# Editing a minibinder against a HIT family protein

An isoleucine in a loop near the N terminus marked the centre of this site on the target, a HIT family protein from Stecheria intestinalis. A 70-residue minibinder lay against it with two helices. Nothing was measured in a laboratory: all structures and effects on binding were computed.

Target sequence: MCVFCDIIDHKIPSKVVYEDENVLAILDISQLTYGHTIVMPKKHVRNFVEADEETIEQVMHVVHMLAGQIMKNTGAGGVNVITNCGAAAGQSVDHLHFHIIPRYGKDDGFGFRETPTKQDLDEVLAKVTAK

Starting binder: GGNFSVEDLKMFLKAVEKYKDDPGAMDILEKVFIHDYRKMPDSPEARRLIEEIKRIFRDFDPDFEEKLAQ

Structure prediction before any mutation:
């Protein structure tokens, strides 16, 4: 049982963007950009890597629909769709959720820090495709 | 949607007590509390519940009172 499960059960207040029997979408209170929304399955699964395919399909159907709806309604020029898997990626609540973060230009206050590495791509390919 | 009721405050206090050792959950709960703080009821029972919740957040986040004042 986690804090998102209690939000799903309406034990903690939220601003509901969309809800059906399998999925809940709410405004993220942080509003990293205007319209920042999170979408989660009602079934408790830890993250994207661990989730079953049916749960992924149910939640991603809603993410797809809402990303378009939010872009249209907010006038955003784009969206980022993000899910964090593991503490190293910034996952702080162990319940699968997708962020929809509308984008309005380079000064909208959201961004990624990138420091590219130098790698032998044949070695990387062998590693990522290993069974 | 609506404003926090006294019953909502009771449920919220239970959630804060349940998750007090979970930093991810506590960050979320703190943001919810701060966002709705000025809309909360002002009865004696509500004030007691709010003070108990504030005591827990003060223990959790040394910047809590500054954030609440904003």
């Amino acid at each position: 049982m986690c804090v998102f499960c209690d939000i799903i059960d309406h034990k903690i207040p939220s601003k509901v963007v969309y809800e059906d029997e399998n999925v809940l979408a709410i405004l993220d209170i942080s509003q990293l950009t205007y319209g920042h929304t999170i979408v989660m399955p009602k079934k408790h699964v830890r993250n994207f890597v661990e989730a079953d395919e049916e749960t992924i399909e149910q939640v991603m159907h809603v993410v797809h629909m809402l990303a378009g709806q939010i872009m249209k309604n907010t006038g955003a020029g784009g969206v980022n769709v993000i899910t964090n898997c593991g503490a190293a990626a910034g996952q702080s609540v162990d319940h699968l959720h997708f962020h929809i973060i509308p984008r309005y230009g380079k000064d909208d206050g959201f961004g990624f820090r990138e420091t590219p590495t130098k790698q032998d791509l044949d070695e990387v390919l062998a590693k990522v495709t290993a069974k | 949607g609506g404003n926090f009721s006294v019953e909502d405050l009771k449920m919220f206090l239970k959630a804060v007590e349940k998750y007090k050792d979970d930093p991810g959950a506590m960050d979320i709960l703190e943001k919810v509390f701060i966002h709705d703080y000025r809309k909360m009821p002002d009865s004696p029972e509500a004030r007691r519940l709010i003070e108990e919740i504030k005591r827990i957040f003060r223990d959790f986040d040394p910047d809590f009172e500054e954030k609440l004042a904003q």

That isoleucine, the target's Ile12, was covered by the binder's Phe12 and Ala15 from helix 1 and Leu29 from helix 2. Helix 1 also reached the target's Cys2, Val3, Asp6 and Lys11, while helix 2 met its Val3, Phe4, Ile29 and Ser30. Each step edited the best design so far, called the parent, and was compared with it.

1. Y19F was predicted to be neutral, and the parent stayed. The binder's Tyr19, in helix 1, had hydrogen-bonded to the target's Asp6 and to the backbone of Cys2 and Val3. Phenylalanine gave up those bonds but still rested against the same residues and reached the target's Met1, suggesting that the ring mattered more than the hydroxyl.

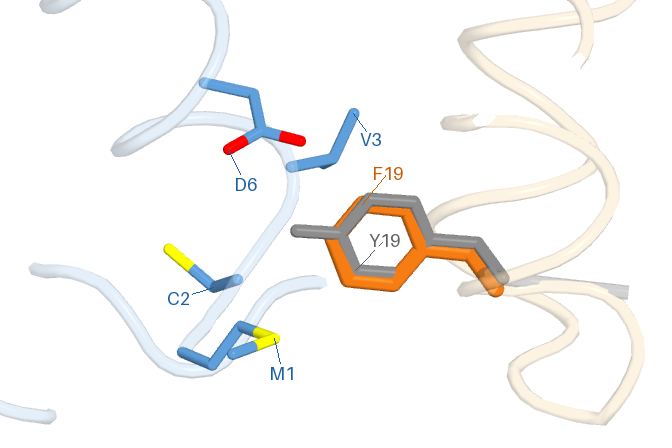
Y19F beside target Met1, Cys2, Val3 and Asp6, with the old side chain gray, the new one orange and target residues blue. Dashes in these pictures mark polar contacts in a single prediction; the discussion ignores those that don't recur across predictions.

2. F12W ranked worse and was dropped. The binder's Phe12 had lain against the target's Ile12, whereas tryptophan only grazed the neighbouring Pro13. The larger ring probably fitted this loop less well.

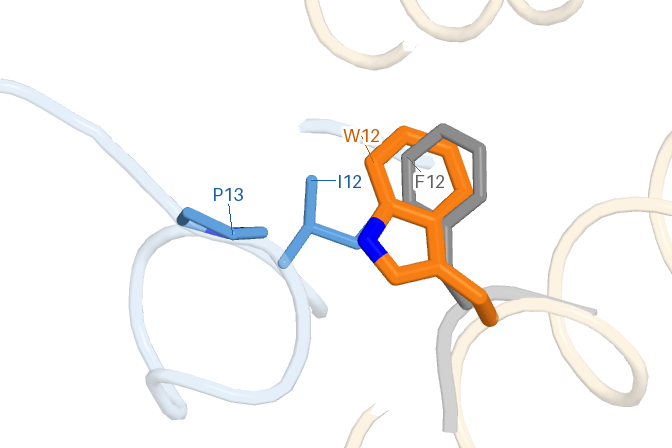
F12W with target Ile12 and Pro13.

3. With Y19R, predicted binding was weaker. Arginine hydrogen-bonded to the target's backbone at Met1 and Cys2 and formed a salt bridge with its Asp6, but the binder's Lys18 lost its own bridge to that aspartate. The edit may simply have traded one ion pair for another while sacrificing a ring.

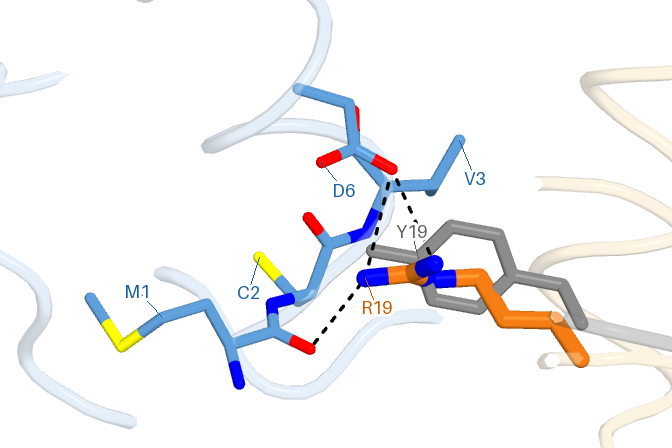
Y19R with target Met1, Cys2, Val3 and Asp6.

4. M11W/A25V ranked about level with the parent and was not kept. Trp11 in helix 1 stayed on the target's Lys11, and Val25 in helix 2 on its Val3. The binder gained contacts with the target's Pro13 and Met1, but its Ile28 left the target's Phe4 and its Leu29 left Val3. Gains and losses may have cancelled.

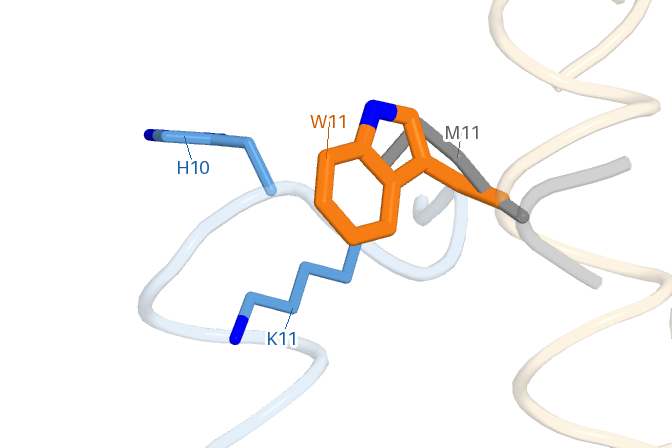
M11W with target His10 and Lys11.

5. F4M/Y19H was predicted to be beneficial and became the parent. Met4, in a binder loop, took over the contact with the target's Pro13. His19 kept a ring against the target's Cys2 and Val3 and a hydrogen bond to Asp6, though not the backbone bonds. The binder's Val32 also settled onto the target's Ile12 and Pro13, and its Lys18 onto Met1. This broader packing may explain the gain, but neither edit could be credited alone.

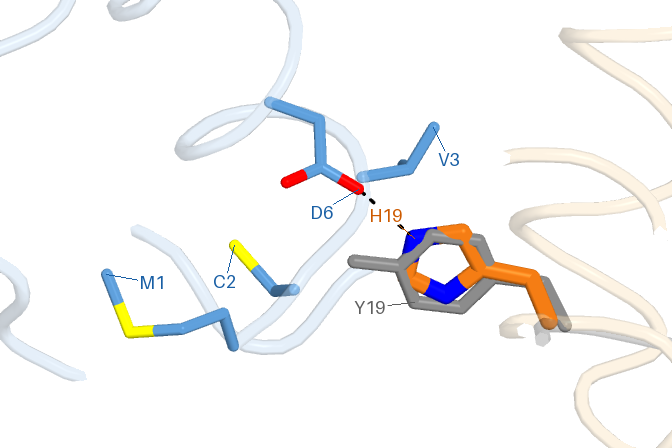
Y19H with target Met1, Cys2, Val3 and Asp6.

6. F12H weakened predicted binding. In this parent the binder's Phe12 had covered the target's Ile12 and Pro13. Histidine found no lasting contact, and the binder's Val32 lost both residues too. A smaller, more polar ring seemed a poor partner for this nonpolar patch.

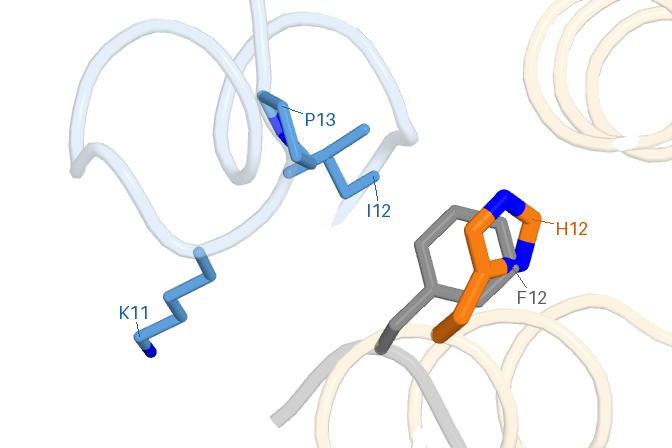
F12H with target Lys11, Ile12 and Pro13.

7. H19P/K31Q ranked far worse. Proline lost the contacts with the target's Cys2, Val3 and Asp6 and only brushed Met1. Gln31, in helix 2, stayed against the target's Ile29 without lysine's hydrogen bond to Ser30. New contacts from the binder's Asp21 and Asp22 suggested a shifted pose. Proline lacks a backbone NH and may have disturbed helix 1, although the two edits were not separated.

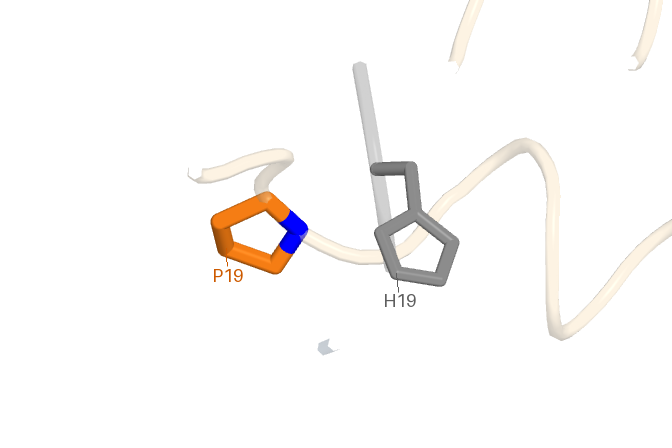
H19P, with the old binder laid onto the new pose and no target residue near enough to draw.

8. A25L was predicted to be strongly deleterious. The binder's Ala25 had sat against the target's Val3, and with leucine the binder could no longer be placed reliably. Crowding was a plausible cause, but there were no dependable contacts to confirm it.

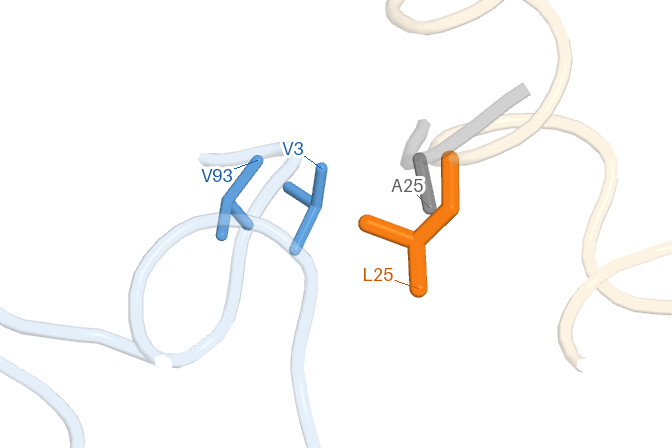
A25L with target Val3 and Val93.

9. A25V, now on its own, ranked far worse. Valine still touched the target's Val3, but the binder's Ile28 left the target's Phe4, and its Lys39 approached the like-charged target Lys15. A branched side chain may have nudged helix 2 aside. The same edit had been tolerated in step 4, so its cost apparently depended on the parent or on the accompanying M11W.

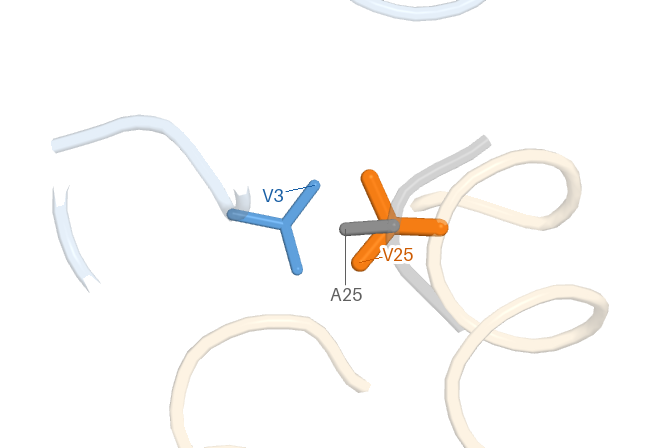
A25V with target Val3.

10. For M11W/F12I, predicted binding was weaker. Trp11 made fuller contact with the target's Lys11, but the new isoleucine only skimmed the target's Ile12 and Pro13. Despite some new contacts nearby, the binder's Ala15 lost the first of these and its Val32 the second. Removing phenylalanine was a plausible cause, given steps 2 and 6, but was not isolated here.

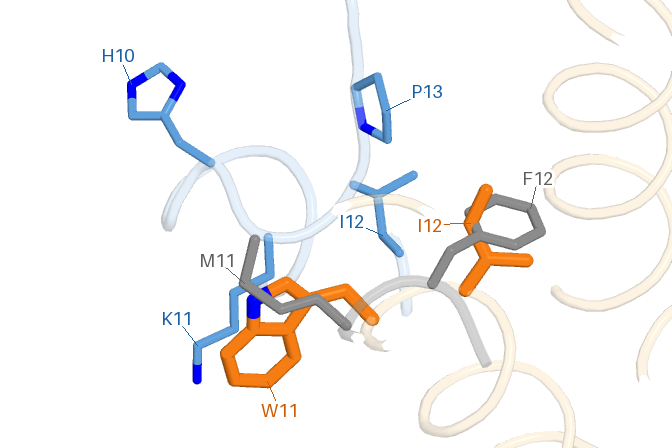
M11W/F12I with target His10, Lys11, Ile12 and Pro13.

11. G24A ranked better and was carried forward. Gly24, in the binder's helix 2, had hardly reached the target's Ser92 and Val93, whereas alanine's methyl group rested on Ser92. Alanine also favors a helix more than glycine does, so both packing and a steadier backbone may have helped.

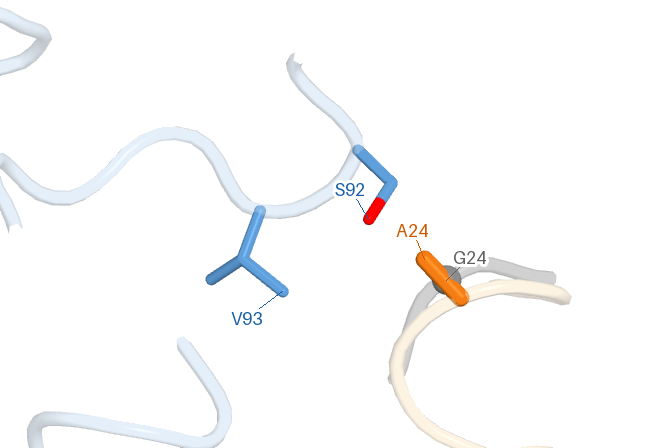
G24A with target Ser92 and Val93.

12. F12W, repeated on this parent, made predicted binding far weaker. Tryptophan lay against the target's Ile12 and Pro13, which phenylalanine had only brushed here, while the binder's Val32 lost Pro13. The contacts did not explain so large a drop, but its direction matched step 2.

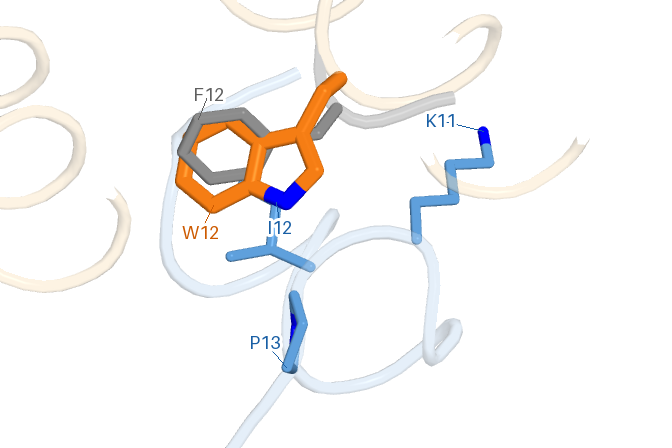
F12W with target Lys11, Ile12 and Pro13.

13. M11D was predicted to be neutral and was not adopted. The binder's Met11 had made only glancing contact with the target's His10 and Lys11. Aspartate remained at the fringe of Lys11 without forming a salt bridge, so an opposite charge nearby was apparently not enough to help.

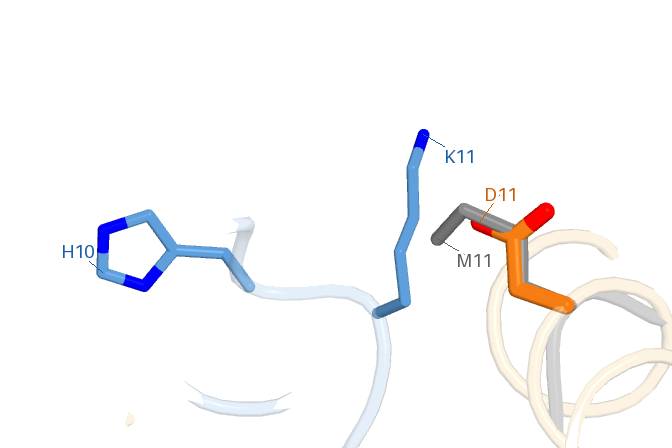
M11D with target His10 and Lys11.

14. A15V strengthened predicted binding and gave a new parent. Valine, in helix 1, kept alanine's contact with the target's Ile12 and extended to its Asp6. The binder's Met4, Met11 and Phe12 also closed onto the target's Pro13, Lys11 and Ile12, respectively. The slightly larger nonpolar side chain probably filled spare room.

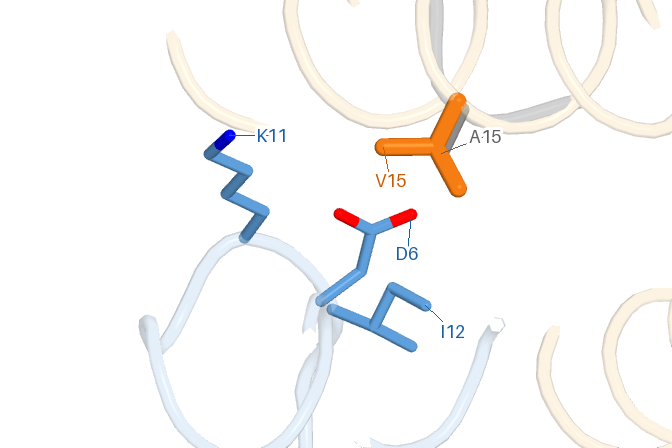
A15V with target Asp6, Lys11 and Ile12.

15. A24K was predicted to be deleterious. Lysine still met the target's Ser92, but the binder's Ile28 parted from the target's Phe4. A long, charged side chain may have unseated this part of helix 2 where a methyl group had fitted.

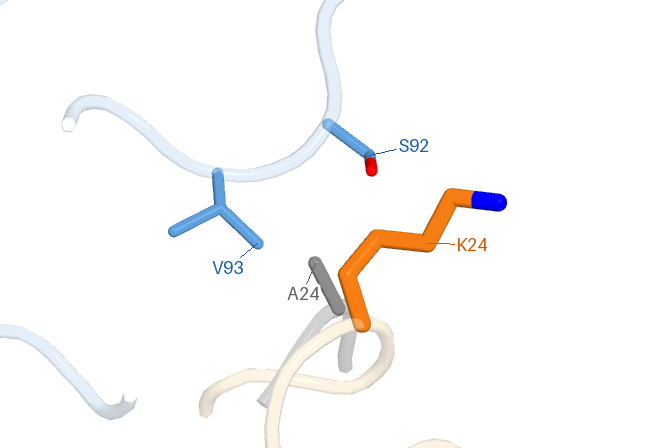
A24K with target Ser92 and Val93.

16. V32T ranked about the same, leaving the parent in place. The binder's Val32, in helix 2, had touched the target's Ile12 and Pro13, and threonine kept only Pro13. Its similar branched shape may have been enough to make the added polarity tolerable.

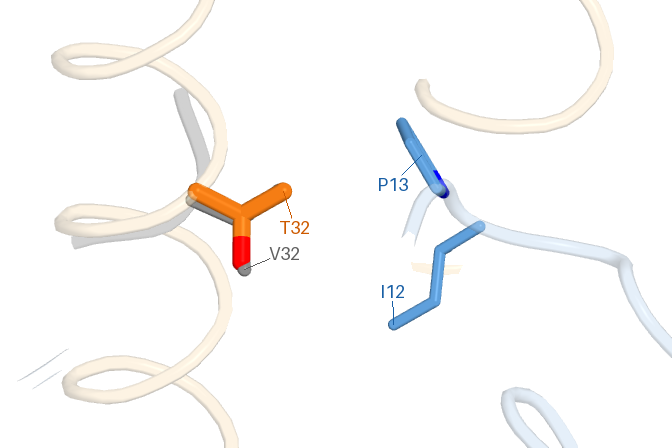
V32T with target Ile12 and Pro13.

The best design came from step 14 and carried F4M/A15V/Y19H/G24A. It ranked far better than the start, and its interface was predicted with confidence.

Final binder: GGNMSVEDLKMFLKVVEKHKDDPAAMDILEKVFIHDYRKMPDSPEARRLIEEIKRIFRDFDPDFEEKLAQ

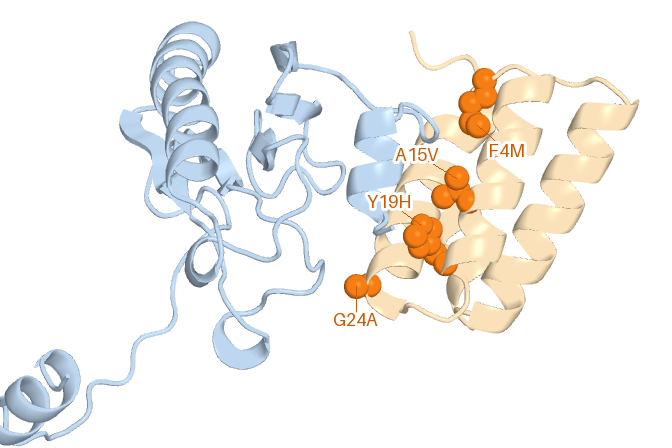
The whole final complex, with the target pale blue, the binder pale orange and the side chains changed by F4M/A15V/Y19H/G24A as orange spheres.

Against this target, the predictions favored closely fitted nonpolar cover for its Ile12 and Pro13, supplied by the binder's Met4, Phe12, Val15, Leu29 and Val32. Position 12 did best as phenylalanine, since every design with tryptophan, histidine or isoleucine there ranked worse. Position 15 preferred valine to alanine, position 32 tolerated threonine, and position 11 seemed permissive.

At the target's Cys2, Val3 and Asp6, the predictions favored an aromatic ring at binder position 19 over arginine, with the binder's Lys18 supplying the salt bridge. Along helix 2, they favored alanine at 24 and 25, facing the target's Ser92 and Val3. The best design also kept the binder's Ile28 on the target's Phe4, and its Lys31 and His35 on the target's Ile29, though none of these was edited alone. The predictions argued against lysine at 24, added bulk at 25, and proline at 19 together with glutamine at 31.